# Designing a minibinder against a PTS EIIA type-2 domain-containing protein

The target is a PTS EIIA type-2 domain-containing protein from Verrucomicrobiota.

Target sequence: MSAFHKLVTSESVILELSETDHEEVVLEMIGHLSKIGKVSSGDCYCVGNAVLERESHNSTGLGSGVAIPHAKVKGLKETLVVFGRSSEGIDFDCPDNVPSNLIFLMLVPEDQGAKHLQLLAELARFFRKADRRKALMEATTAEEICQIFDSAVPA

Starting binder sequence: SFGKMVKTKLKVKAFATAPFLEHNDLKGAEKMLGQFKEYIEFAEKTKAISKKQVRQFKKAYRKLKRELEKKQQ

This is the structural model for those sequences.
Amino acid sequence: MSAFHKLVTSESVILELSETDHEEVVLEMIGHLSKIGKVSSGDCYCVGNAVLERESHNSTGLGSGVAIPHAKVKGLKETLVVFGRSSEGIDFDCPDNVPSNLIFLMLVPEDQGAKHLQLLAELARFFRKADRRKALMEATTAEEICQIFDSAVPA
Amino acid sequence: SFGKMVKTKLKVKAFATAPFLEHNDLKGAEKMLGQFKEYIEFAEKTKAISKKQVRQFKKAYRKLKRELEKKQQ
């Protein structure tokens, strides 16, 4: 069974991100959550601040074309995710100086750090596999993206 | 840096107005837009960001204000 089963839904996929600056991309992805009804309009300011503040302390660029921006959000009941793709790539200040084409935003309930640290580790292992990154770059529909995450097996 | 921090906060305030408009919460949009305007003035007075950046944020403010006023009609 995939560690990511039903983690990514088709409505939480952005096949091509519009923004090119890493702060604006994070905000674009949060706005997407608001558009699909997962983050209220009243919470968007605080959520935006939380992710960008976290980003300013620790780069969330993983390298090899991947970034996983994330933050703990007060009052959140469940983990929320958005997957976004950028053909041109976005500078997340990765250690290998490679722009990020695959962006995985994760909003985490404030008091579930250990559980979500395990999920971050699983995502990092998944993204280290070049065939997974290639499949995500080559996907043409949100449903394909979801299936790639849903069918992934633990290493 | 202080300038990067101020610039980031301006980006978030500009961003946060749009969800209120999209969901027709016009009072929420008006409040957030007011906070955006006030923070632009703070950034300008303190010279935390360049004059070019101030002009860019003022342009963003005017665009959002026009959208709000259109919905208030």

All structures and binding effects described here are computed by a model, not measured.

1. Q: What does Met32→Ala do in the binder's second helix? A: It is predicted to be severely damaging. Met32 rests against the target's Tyr45, and with alanine there the model finds no reliable placement for the binder. A methyl group is probably too short to reach the aromatic ring. The starting sequence remains the working design.

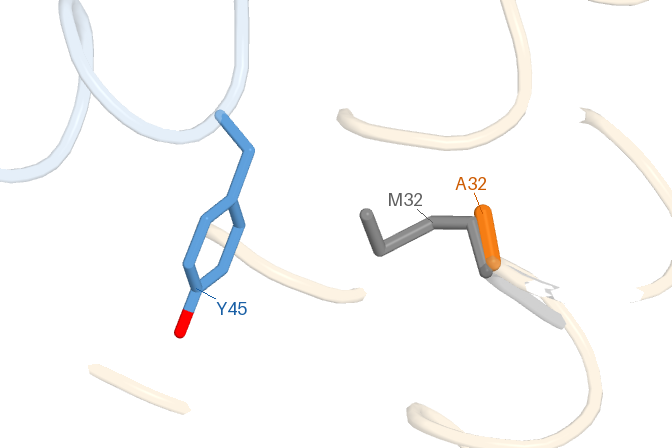
Met32→Ala overlaid on the earlier pose near target Tyr45, with the old side chain in gray, the new one in orange and the target in blue. Each close-up shows one of several predicted models, with close polar atoms joined by dashes; some don't hold up in repeat predictions, and the text doesn't count them.

2. Q: How does Thr8→Lys fare in the first helix? A: This mutant is far less likely to bind, by the model, and is dropped. Thr8 hydrogen-bonds to the target's Glu23 and lies against both Glu23 and Leu52. Lysine might seem a good partner for glutamate, but the binder's position becomes uncertain, suggesting that a compact polar side chain fits better.

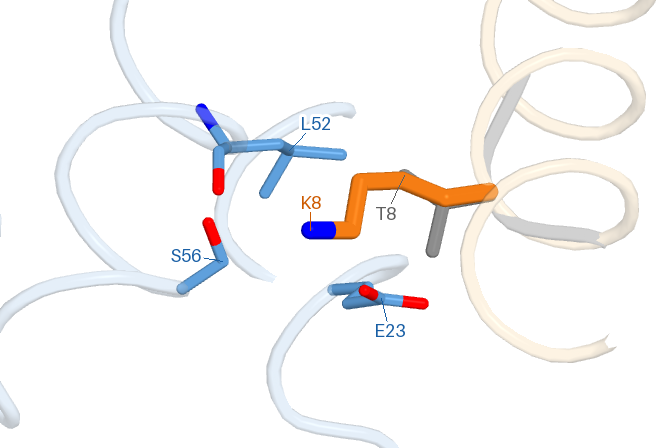
Thr8→Lys overlaid on the earlier pose, with target Glu23, Leu52 and Ser56.

3. Q: What follows from Phe15→Trp + Phe20→Gly, both in the first helix? A: The pair is predicted to be very damaging and is not kept. Phe15 sits among the target's Leu27, Ile30, Gly31 and Cys44, while Phe20 covers Ser41 and Gly42. The mutant yields no trustworthy complex. Tryptophan may crowd its site, and glycine removes a ring and may loosen the helix, but their effects cannot be separated.

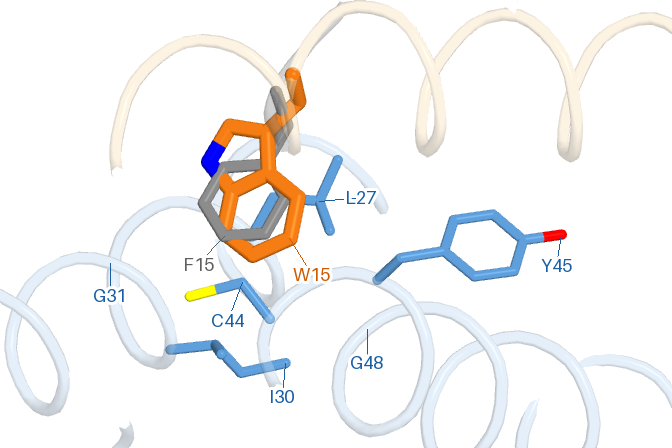
Phe15→Trp among target Leu27, Ile30, Gly31, Cys44, Tyr45 and Gly48.

4. Q: What happens with Glu22→Gln, late in the first helix? A: Binding becomes much less likely, by the model, so glutamate stays. Glu22 only grazes the target's Lys35, yet the neutral amide leaves the binder without a dependable pose. Lost charge attraction may contribute, but so slight a contact does not explain so large an effect.

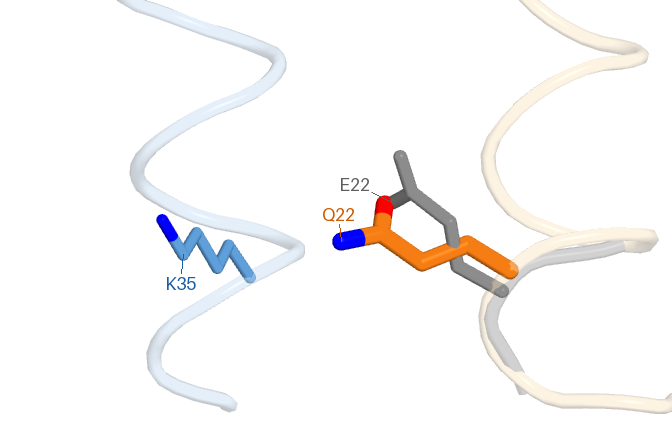
Glu22→Gln beside target Lys35.

5. Q: How does the first helix take Val12→Trp? A: The substitution is predicted to be highly damaging and is discarded. Valine nestles against the target's Tyr45 and Gly48, whereas the mutant cannot be placed with confidence. Glycine lets a neighboring helix approach closely, and a bulky indole plausibly holds the two surfaces apart.

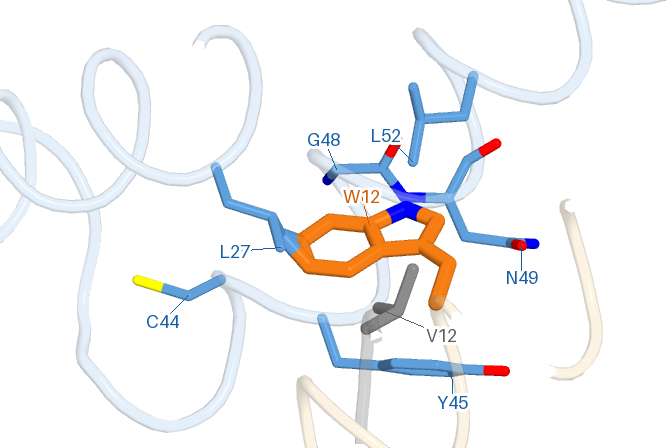
Val12→Trp with target Leu27, Cys44, Tyr45, Gly48, Asn49 and Leu52.

6. Q: What about Ala16→Thr, one turn farther along? A: By the model, this mutant is far less likely to bind, and alanine is retained. Ala16 touches the target's Tyr45, and no clear binding arrangement emerges with threonine. The space beside the ring may be too tight for a branched, polar side chain, and threonine also favors helices less.

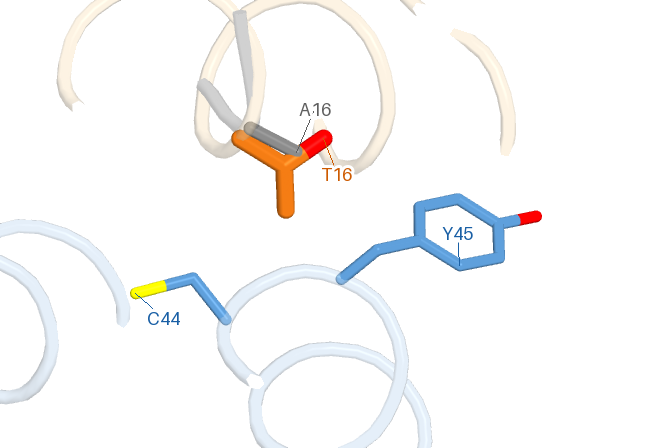
Ala16→Thr overlaid on the earlier pose, with target Cys44 and Tyr45.

7. Q: What is the effect of Lys11→Ala in the first helix? A: It is predicted to be strongly damaging, so the working design is unchanged. Lys11 forms salt bridges with the target's Asp21 and Glu23 and leans on Glu24. Alanine offers this acidic cluster neither charge nor reach, which may be why the model no longer settles on a complex.

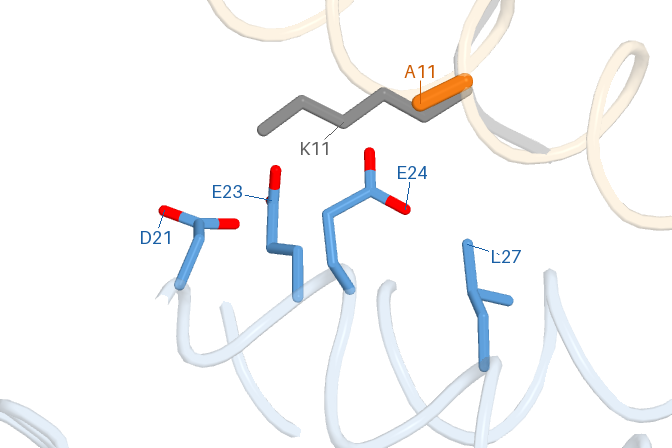
Lys11→Ala overlaid on the earlier pose, with target Asp21, Glu23, Glu24 and Leu27.

8. Q: Where does His23→Thr, at the far end of the first helix, lead? A: The mutant is much less likely to bind, by the model, and is set aside. His23 lies against the target's Ser34 and hydrogen-bonds to its backbone. With threonine, the binder's placement is doubtful. Threonine can form hydrogen bonds too, but is probably too short to make this one.

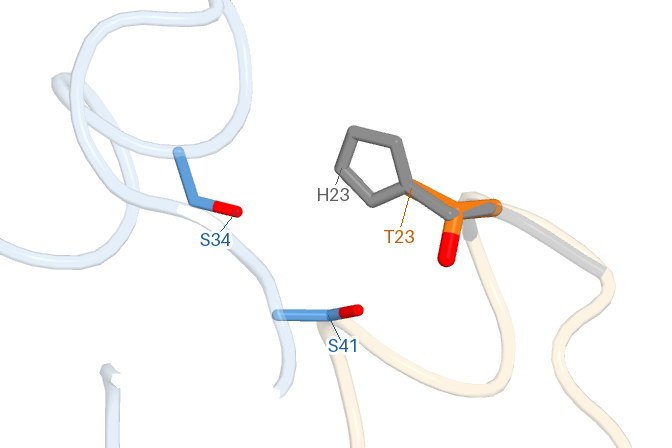
His23→Thr overlaid on the earlier pose, with target Ser34 and Ser41.

9. Q: How do the adjacent substitutions Phe15→Tyr + Ala16→Glu fare? A: Together they are predicted to be severely damaging, and neither is kept. The model offers no convincing pose. In the old arrangement, tyrosine would bring a hydroxyl to the nonpolar patch around the target's Leu27 and Ile30, and glutamate would press a charge against Tyr45. Either could be responsible, since burying unpartnered polar groups is costly.

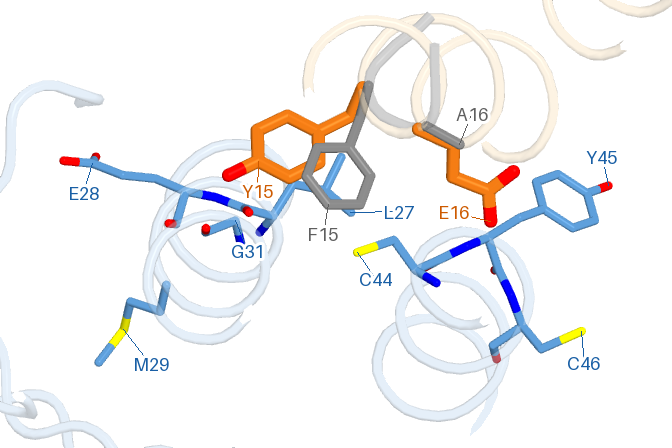
Phe15→Tyr + Ala16→Glu overlaid on the earlier pose, with target residues including Leu27, Gly31, Cys44 and Tyr45.

10. Q: What comes of Phe15→Met + Pro19→Lys, a turn apart in the first helix? A: Binding is far less likely, by the model, and the pair is dropped. Pro19 meets the target's Ser41 and Cys44, next to the patch that Phe15 covers, but the mutant's contacts are too uncertain to read. Methionine is hydrophobic but lacks a flat ring, and lysine adds length and charge. Neither can be blamed alone.

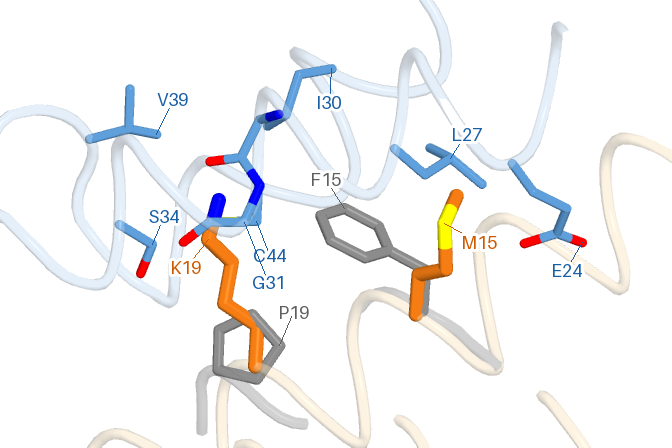
Phe15→Met + Pro19→Lys overlaid on the earlier pose, with target residues including Leu27, Ile30, Ser34 and Cys44.

11. Q: What does Phe20→Gln do in the first helix? A: It is predicted to be damaging, so phenylalanine stays. Glutamine still touches the target's Ser41 but loses Gly42. The binder's His23 also gives up its hydrogen bond and packing with target Ser34, meeting Ser41 instead. The phenyl ring may therefore help position this whole end of the helix.

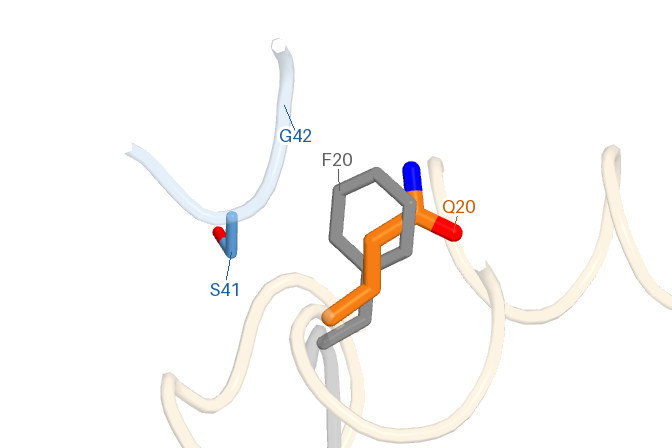
Phe20→Gln beside target Ser41 and Gly42.

12. Q: What happens with Val12→Ile? A: The substitution is predicted to be advantageous, and this mutant becomes the working design. Isoleucine keeps the contact with the target's Tyr45 and trades Gly48 for Asn49 and Leu52. The binder's Lys9 also gains a hydrogen bond to target Asn49. One extra carbon seems to extend the packing along the target helix, where tryptophan's much larger ring presumably cannot fit.

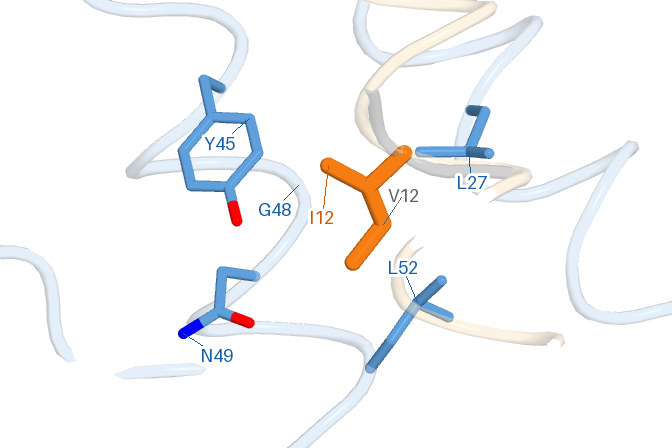
Val12→Ile with target Leu27, Tyr45, Gly48, Asn49 and Leu52.

13. Q: How does the new working design respond to Phe15→Val + Glu22→Tyr? A: It becomes much less likely to bind, by the model, and both substitutions are discarded. No well-defined complex is predicted. Valine may underfill the site formed by the target's Leu27, Ile30, Gly31 and Cys44, while tyrosine replaces a negative side chain that now rests on target Lys35. Their separate shares are unknown.

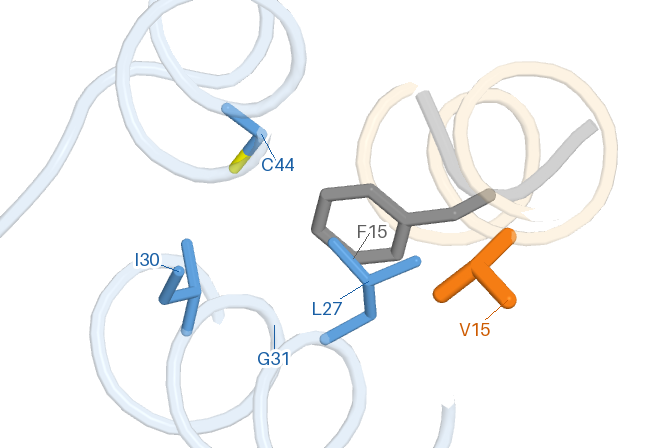
Phe15→Val among target Leu27, Ile30, Gly31 and Cys44.

14. Q: What is the effect of Phe20→Tyr? A: It is predicted to be very damaging and is not adopted. Tyrosine touches the target's Ser41 and Gly42 just as phenylalanine does, but the binder shifts on the target. The added hydroxyl may be hard to accommodate, although these contacts alone do not account for the loss.

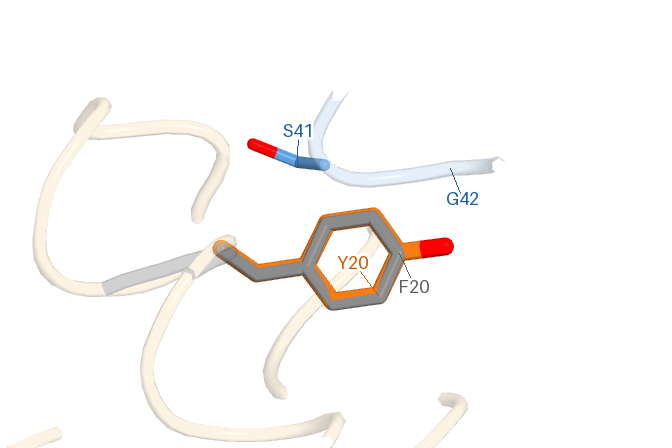
Phe20→Tyr beside target Ser41 and Gly42.

15. Q: What about Tyr39→Lys in the second helix? A: By the model, the mutant is far less likely to bind, and the working design stays as it is. Tyr39 has no consistent contact with the target, yet with lysine the docking becomes unreliable. The contacts offer no explanation, though an indirect effect on the binder's helices is possible.

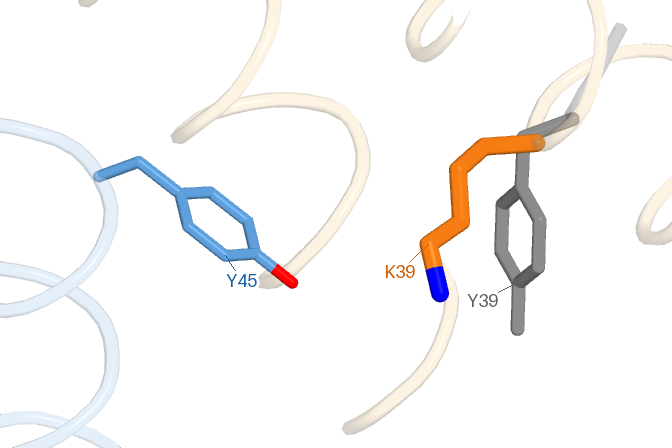
Tyr39→Lys with target Tyr45.

16. Q: How does Pro19→Val fare in the first helix? A: It is predicted to be advantageous and joins Ile12 in the working design. Valine contacts the target's Ser41 and Cys44, as proline does. The binder's His23 gains a hydrogen bond to target Ser34 and a contact with Ser41, while its Lys13 stops packing against target Tyr45. Proline lacks a backbone amide hydrogen, so valine may give a more regular helix that seats His23 better while remaining small and nonpolar.

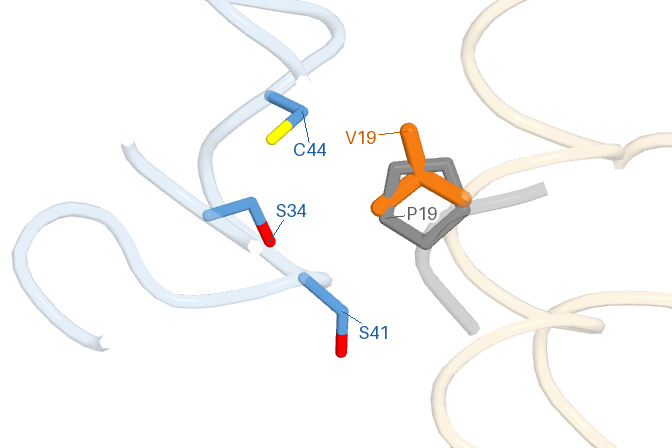
Pro19→Val with target Ser34, Ser41 and Cys44.

17. Q: What follows from Lys13→Ala + Tyr39→Lys, in the first and second helices? A: This mutant is more likely to bind, by the model, and both substitutions are kept. Lys13's hydrogen bond to the target's Tyr45 disappears, and Ala13 and Lys39 each only brush that residue, so the contacts do not explain the gain. Tyr39→Lys alone is predicted to be very damaging in mutant 15. Removing one lysine may offset adding another, but Val19 is now present too, and neither substitution can take the credit.

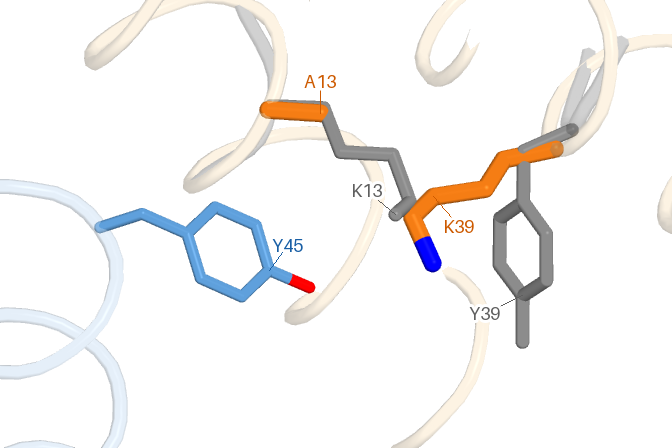
Lys13→Ala + Tyr39→Lys with target Tyr45.

The best design overall is mutant 17, carrying Val12→Ile + Lys13→Ala + Pro19→Val + Tyr39→Lys. By the model, it is far more likely to bind than the starting design, and its interface is predicted with confidence.

Final binder sequence: SFGKMVKTKLKIAAFATAVFLEHNDLKGAEKMLGQFKEKIEFAEKTKAISKKQVRQFKKAYRKLKRELEKKQQ

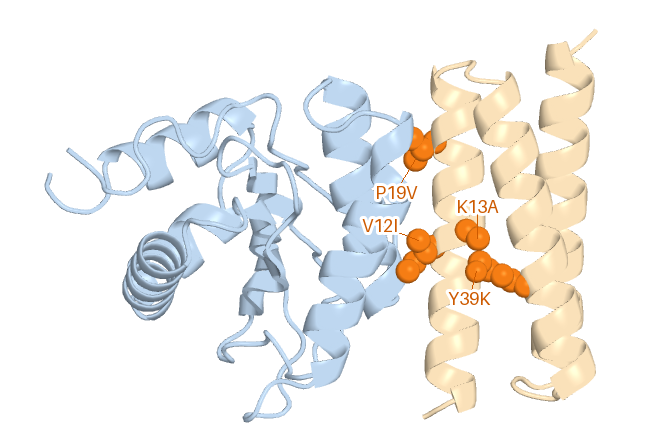
The final complex, with the target in pale blue, the binder in pale orange and the side chains that differ from the start as orange spheres.

The predictions favor a binder whose first helix carries most of the interface, with a closely fitted nonpolar center. Phe15 covers the target's Leu27, Ile30, Gly31 and Cys44. Every mutant replacing it fares much worse, although each also carries a second substitution. Around the target's Tyr45, the model prefers a medium branched side chain at binder position 12, a small one at 16 and the long methionine at 32. Near target Ser41, it prefers valine to proline at 19 and an unmodified phenyl ring at 20.

At the edges, the predictions favor specific polar partners: compact Thr8 for the target's Glu23, positive Lys11 for its Asp21 and Glu23, and His23 for its Ser34. The binder's Lys9 hydrogen-bonds to target Asn49 but is never varied. Binder Glu22 appears best left acidic, and Ala13 and Lys39 are supported only as a pair.

By the model, the changes to avoid in the binder are a very bulky ring at 12, a larger polar residue at 16, lysine at 8, polar groups at 20, and shorter side chains at 11, 23 or 32.